The starting design is a 124-residue nanobody that lies against a helical patch of its target, a bacterial phosphoesterase, using framework side chains as well as its CDR loops. Every structure and every effect on binding described here comes from computation rather than experiment.

Target sequence: MSDASLVIGLISDTHGQVRADVHRALGGVAFILHAGDVCGDEVLMELDLIAPTIAVRGNCDDPDHPRLVRAIERVERGVRIHVSHGHELGVPTVDRLLAAYDADVIVYGHTHRPLFARAGARLVVNPGAAGPRRFDIVPSVARLTIGAGGAVDVELVELSA

Starting nanobody: QVQLVESGGGLVQAGGSLKVSCAASGRDLRIYLTAWFRQAPGKEREFVSGIRDDGRTGYADSVKGRFTISRDNTKNTVSLQMDSLKPEDTAVYYCAARVDELYGTSPLSPALYWGQGTQVTVSS

Residues are numbered sequentially along each chain, without an antibody numbering scheme. The nanobody's Leu33, Ala35, Phe37 and Phe47 gather around the target's Leu49, with Leu33 and Phe47 also covering Met45. Arg52 of CDR2 forms a salt bridge with the target's Asp48 and lies near its Arg67. In CDR3, Arg98 hydrogen-bonds to the Asp48 backbone, while Tyr103 and Ser109 rest on the target's Arg67 and Pro52, respectively. Each trial mutates the parent, the best nanobody so far.

Trial 1 introduces p.Arg52Tyr, which is predicted to bind better. Tyrosine still packs against the target's Met45, but replaces the salt bridge with hydrogen bonds to both Asp48 and Arg67. A neutral hydroxyl can donate and accept, so it plausibly suits these opposite charges better than arginine, which attracts one and repels the other. The pose also shifts, bringing the nanobody's Arg56 near Arg67. This variant becomes the parent.

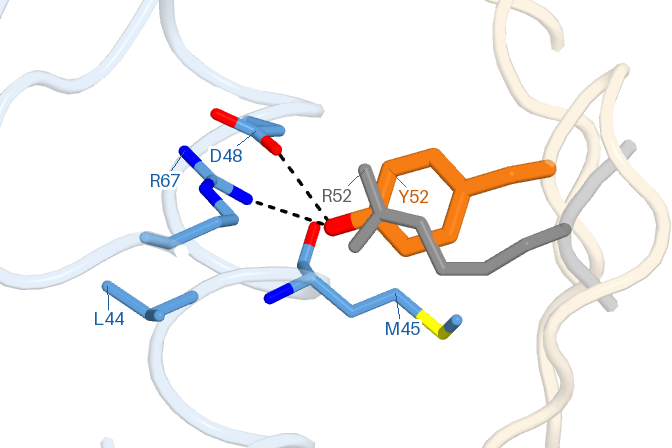
The p.Arg52Tyr site, with the old side chain in gray, the new one in orange and target Leu44, Met45, Asp48 and Arg67 in blue. Throughout, dashed lines are the polar contacts of just the one model drawn; the text goes by what most predictions agree on, which may be fewer bonds.

Trial 2 combines p.Tyr52Trp with p.Ala96Phe in CDR3, and ranks far worse. No reliable pose emerges, so the new contacts are unknown. Tryptophan lacks the hydroxyl of Tyr52, and phenylalanine may crowd a spot where alanine only grazes the target's Leu49. Either could be responsible, and both are dropped.

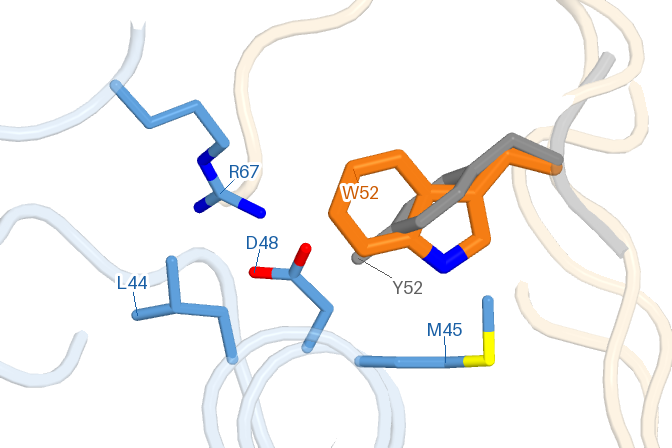
The p.Tyr52Trp variant laid onto the parent's pose, beside target Leu44, Met45, Asp48 and Arg67.

In trial 3, the CDR3 mutation p.Gly104Pro is predicted to be tolerated, with no gain. Proline restricts a backbone that glycine leaves flexible, but neither keeps a contact with the target. The parent stands.

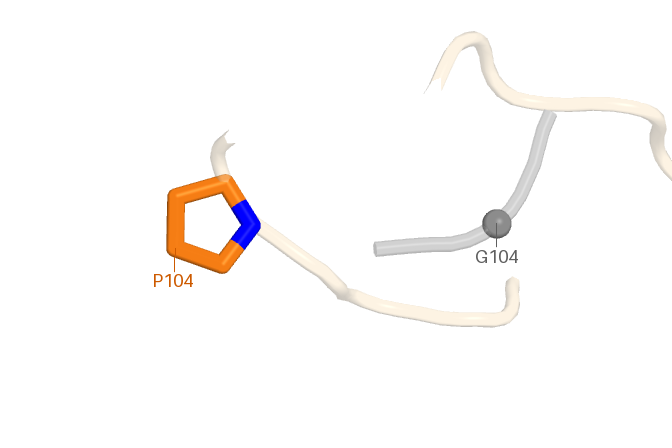
The p.Gly104Pro site, with the parent laid onto the new pose and no target residue close enough to draw.

Trial 4 pairs p.Tyr59Pro in CDR2 with p.Leu108Ser in CDR3, and is predicted to bind more weakly. The backbone hydrogen bond between Tyr59 and the target's Glu42 disappears, and the nanobody's Asp61 comes near that same acid. Position 108 has no stable contact before or after. Proline, which has no amide hydrogen and can distort a strand, is the likelier cause, though it is not tested alone. Neither mutation is kept.

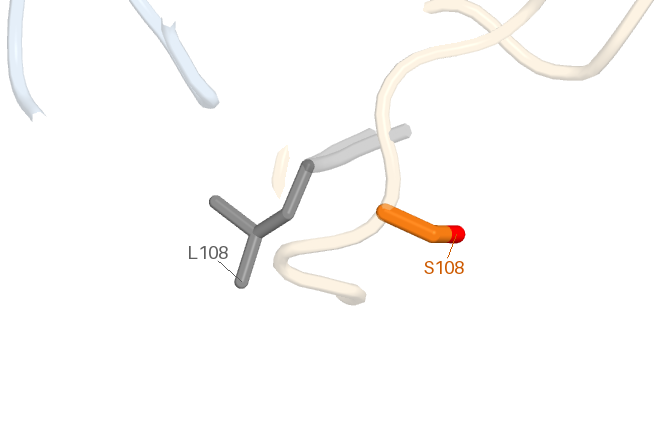
The p.Leu108Ser site, with the parent laid onto the new pose and no target residue within drawing range.

Trial 5 makes p.Leu108Arg and ranks level with the parent, which is retained. The new charge finds no lasting partner. The nanobody's Arg98 loses a hydrogen bond to the backbone of the target's Ile50, at no evident cost.

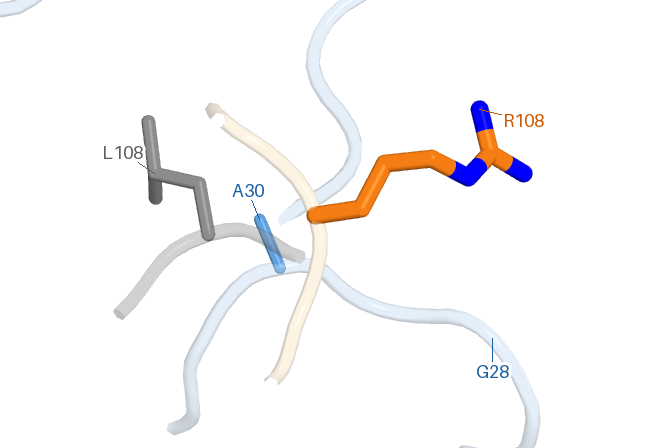
The p.Leu108Arg site near target Gly28 and Ala30, with the parent laid onto the new pose.

Trial 6 brings together p.Tyr103Thr and p.Leu112Val, both in CDR3, and is predicted to bind far more tightly. Tyr103 has no consistent contact in this parent, and neither does its replacement. Valine, like leucine, packs against the target's Leu49. The nanobody's Ala96 now also packs on Leu49, and its Pro110 meets the target's Ala51. Meanwhile Ala35 leaves Leu49, Arg98 loses hydrogen bonds to the Leu49 and Ile50 backbone, and Asp61 approaches Glu42.

The shorter valine may let CDR3 settle more closely around Leu49. However, this mixed exchange of contacts does not fully explain so large a gain, and neither mutation can be credited separately. Both pass into the new parent.

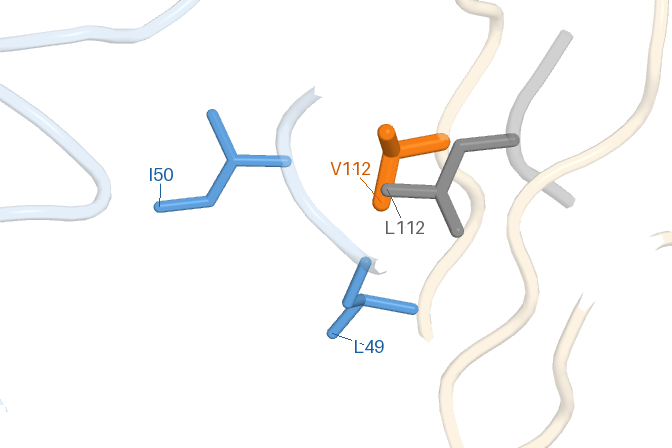
The p.Leu112Val site beside target Leu49 and Ile50.

Trial 7, with p.Leu29Ile in CDR1 and p.Ser109Pro in CDR3, is predicted to leave binding essentially unchanged. Position 29 stays clear of the target. Ser109 has no firm contact in this parent, whereas proline reaches the target's Gly28, apparently to little effect. Neither is adopted.

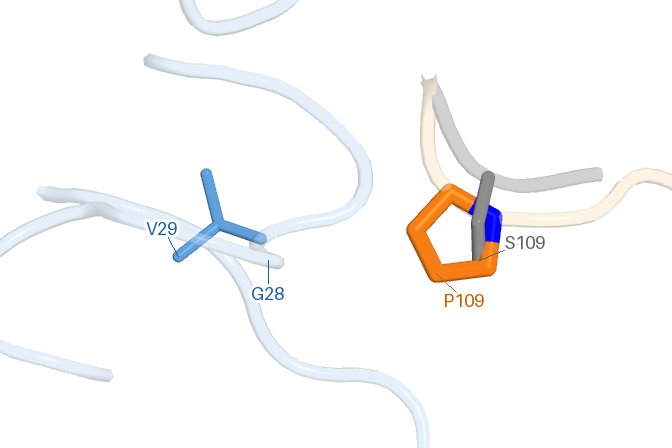
The p.Ser109Pro site beside target Gly28 and Val29.

In trial 8, p.Gly104Pro and p.Ser109Pro together rank about the same as the parent. Pro109 again touches the target's Gly28, and Pro104 engages nothing. Any stiffening of CDR3 brings no evident reward, so the parent stays.

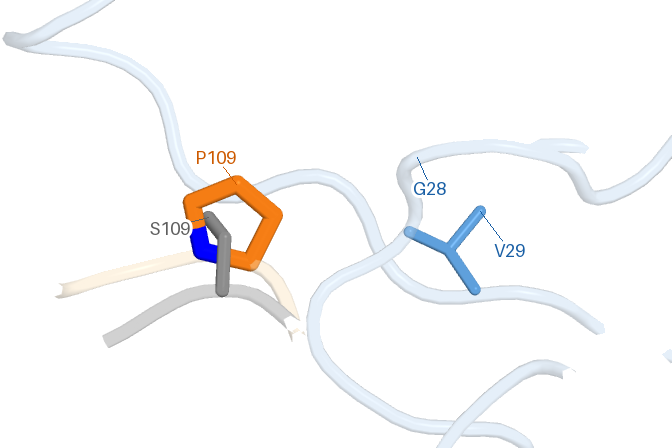
The p.Ser109Pro site in the double proline variant, with target Gly28 and Val29.

Trial 9 applies p.Gly104Pro alone to the current parent, and it is predicted to be neutral. As before, the position makes no persistent contact, and the mutation is left behind.

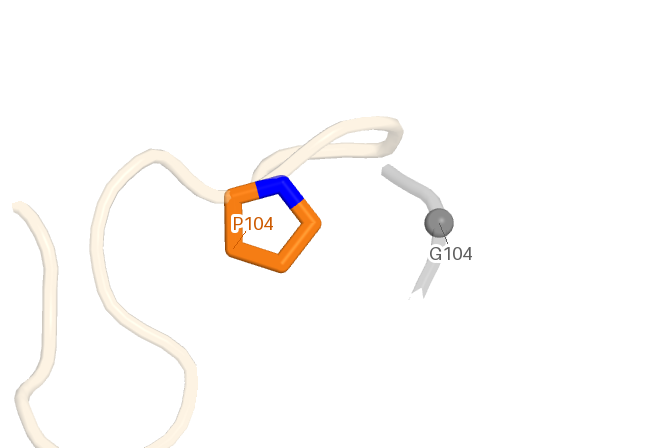
The p.Gly104Pro site, with the current parent laid onto the new pose and no target residue near enough to show.

Trial 10 isolates p.Ser109Pro, which ranks no better or worse. Proline packs against the target's Gly28 and Val29, and the neighbouring Pro110 gains a contact with the target's Pro52. Extra packing at this edge seems to add little, and the parent is unchanged.

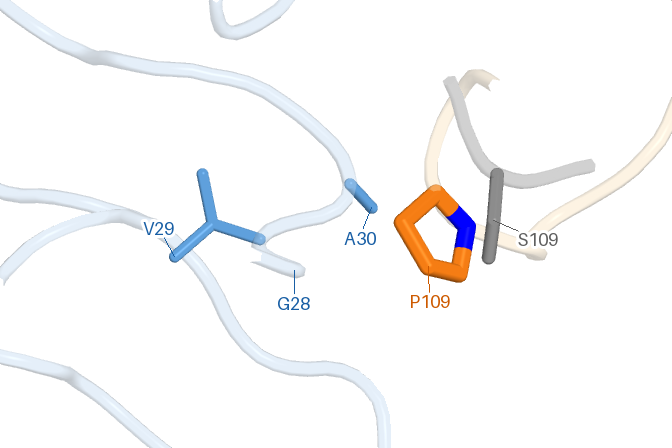
The p.Ser109Pro site with target Gly28, Val29 and Ala30.

Trial 11 joins p.Gly58Leu in CDR2 to p.Arg98Tyr, and the pair is predicted to destabilize the complex. Leucine packs against the target's Met45, which glycine only brushes. Tyr98 keeps the hydrogen bond to the Asp48 backbone and packs on Asp48 and Pro52, but loses arginine's contacts with Leu49 and Ala51. The nanobody also adopts a different pose. A rigid ring may follow the helix end less well than a flexible arginine, or the added leucine may displace the binder. Both are discarded.

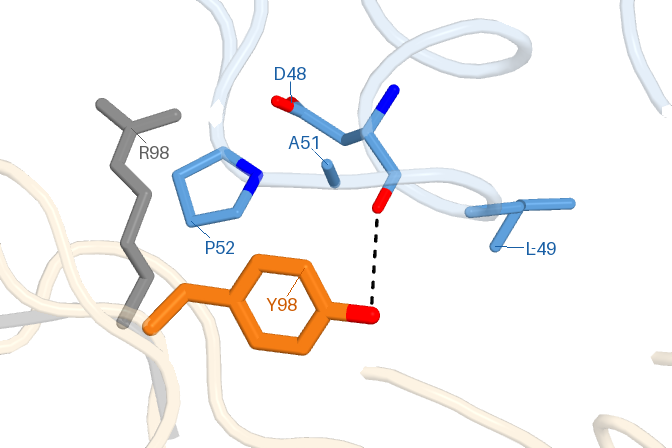
The p.Arg98Tyr site with target Asp48, Leu49, Ala51 and Pro52, the parent laid onto the new pose.

Trial 12 tests p.Tyr52Trp with p.Leu108Val, a combination predicted to be severely damaging. Tryptophan packs against the target's Leu44, Met45 and Asp48, but the hydrogen bonds to Asp48 and Arg67 are gone. Position 108 just skims the target's Ala30 with either side chain. Since arginine was tolerated at 108 and both Trp52 variants fare poorly, the loss of tyrosine is the probable cause, although no variant isolates it. The parent is kept.

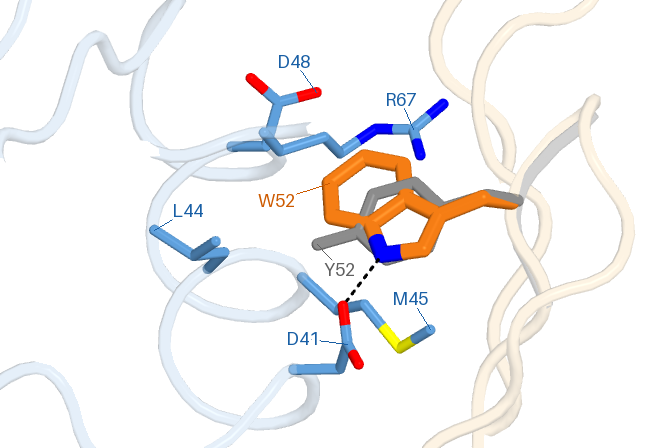
The p.Tyr52Trp site with target Asp41, Leu44, Met45, Asp48 and Arg67, the parent laid onto the new pose.

In trial 13, p.Leu102Val is predicted to make no appreciable difference. Neither side chain at this CDR3 position holds a contact with the target, and leucine stays.

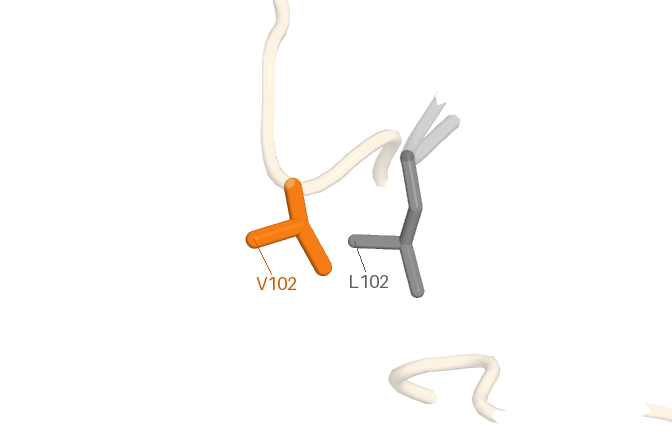
The p.Leu102Val site, with the parent laid onto the new pose and no target residue close enough to draw.

Trial 14 makes p.Thr105Tyr, also in CDR3, and ranks alongside the parent. Even the larger aromatic side chain finds no regular partner on the target, and it is not carried forward.

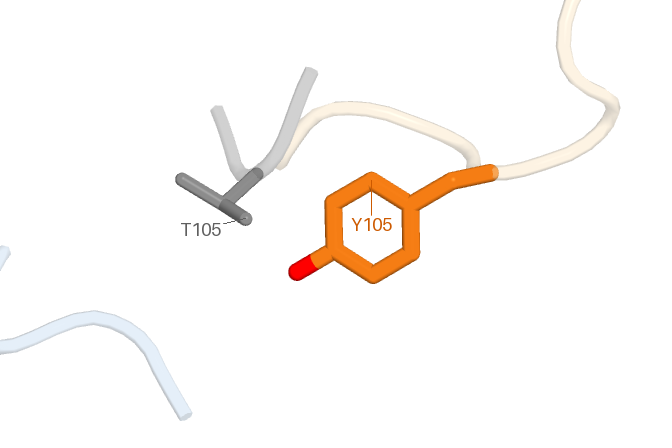
The p.Thr105Tyr site, with the parent laid onto the new pose and no target residue in range.

Trial 15 introduces p.Gly50Ile in CDR2, which is predicted to be tolerated without advantage. Isoleucine packs on the target's Met45, which glycine scarcely reaches, but the nanobody's Leu33 and Tyr52 lose that contact, and Tyr52 loses its hydrogen bond to Arg67. Elsewhere, Ala35 regains Leu49, Arg98 bonds to the Leu49 backbone, and Asp61 makes a backbone hydrogen bond with Glu42. Gains and losses appear to cancel, and glycine is retained.

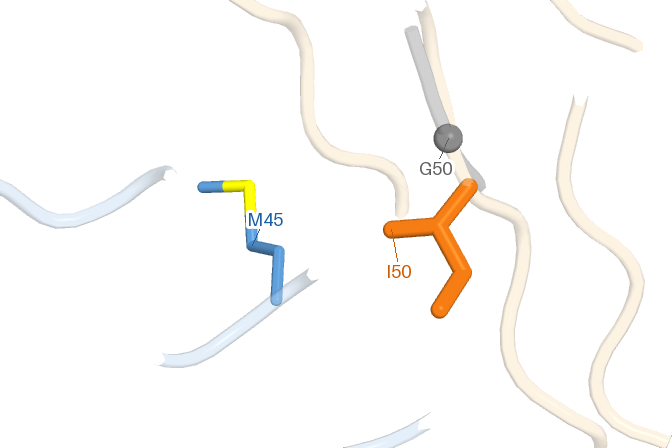
The p.Gly50Ile site beside target Met45.

The best design overall is that of trial 6, carrying p.Arg52Tyr, p.Tyr103Thr and p.Leu112Val. It ranks far better than the starting nanobody, and its interface is predicted with confidence.

Final nanobody: QVQLVESGGGLVQAGGSLKVSCAASGRDLRIYLTAWFRQAPGKEREFVSGIYDDGRTGYADSVKGRFTISRDNTKNTVSLQMDSLKPEDTAVYYCAARVDELTGTSPLSPAVYWGQGTQVTVSS

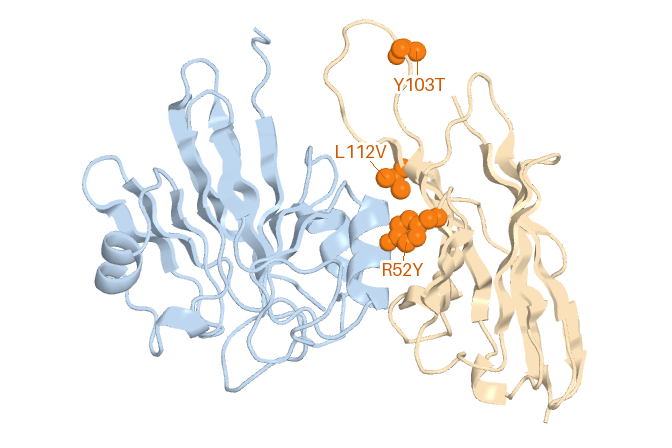
The whole final complex, with the target in pale blue, the nanobody in pale orange and the side chains that differ from the start as orange spheres.

The predictions favor a binder that encloses the target's Leu49 in nonpolar side chains, here Leu33, Phe37, Ala96, Val112 and Trp114, with small residues at 96 and 112. They favor covering the target's Met45 with Leu33, Phe47 and Tyr52. Position 52 does best with tyrosine, whose hydroxyl serves both Asp48 and Arg67, while Arg98 suits the helix end, bonding to the Asp48 backbone and lying along Leu49, Ala51 and Pro52.

The predictions disfavor arginine at 52 and, less certainly because they come in pairs, tryptophan at 52, phenylalanine at 96, proline at 59 and the combination of Leu58 with Tyr98. Extra bulk at 50 and the individual substitutions at 102, 104, 105, 108 and 109 offer no predicted gain, even when they add contacts.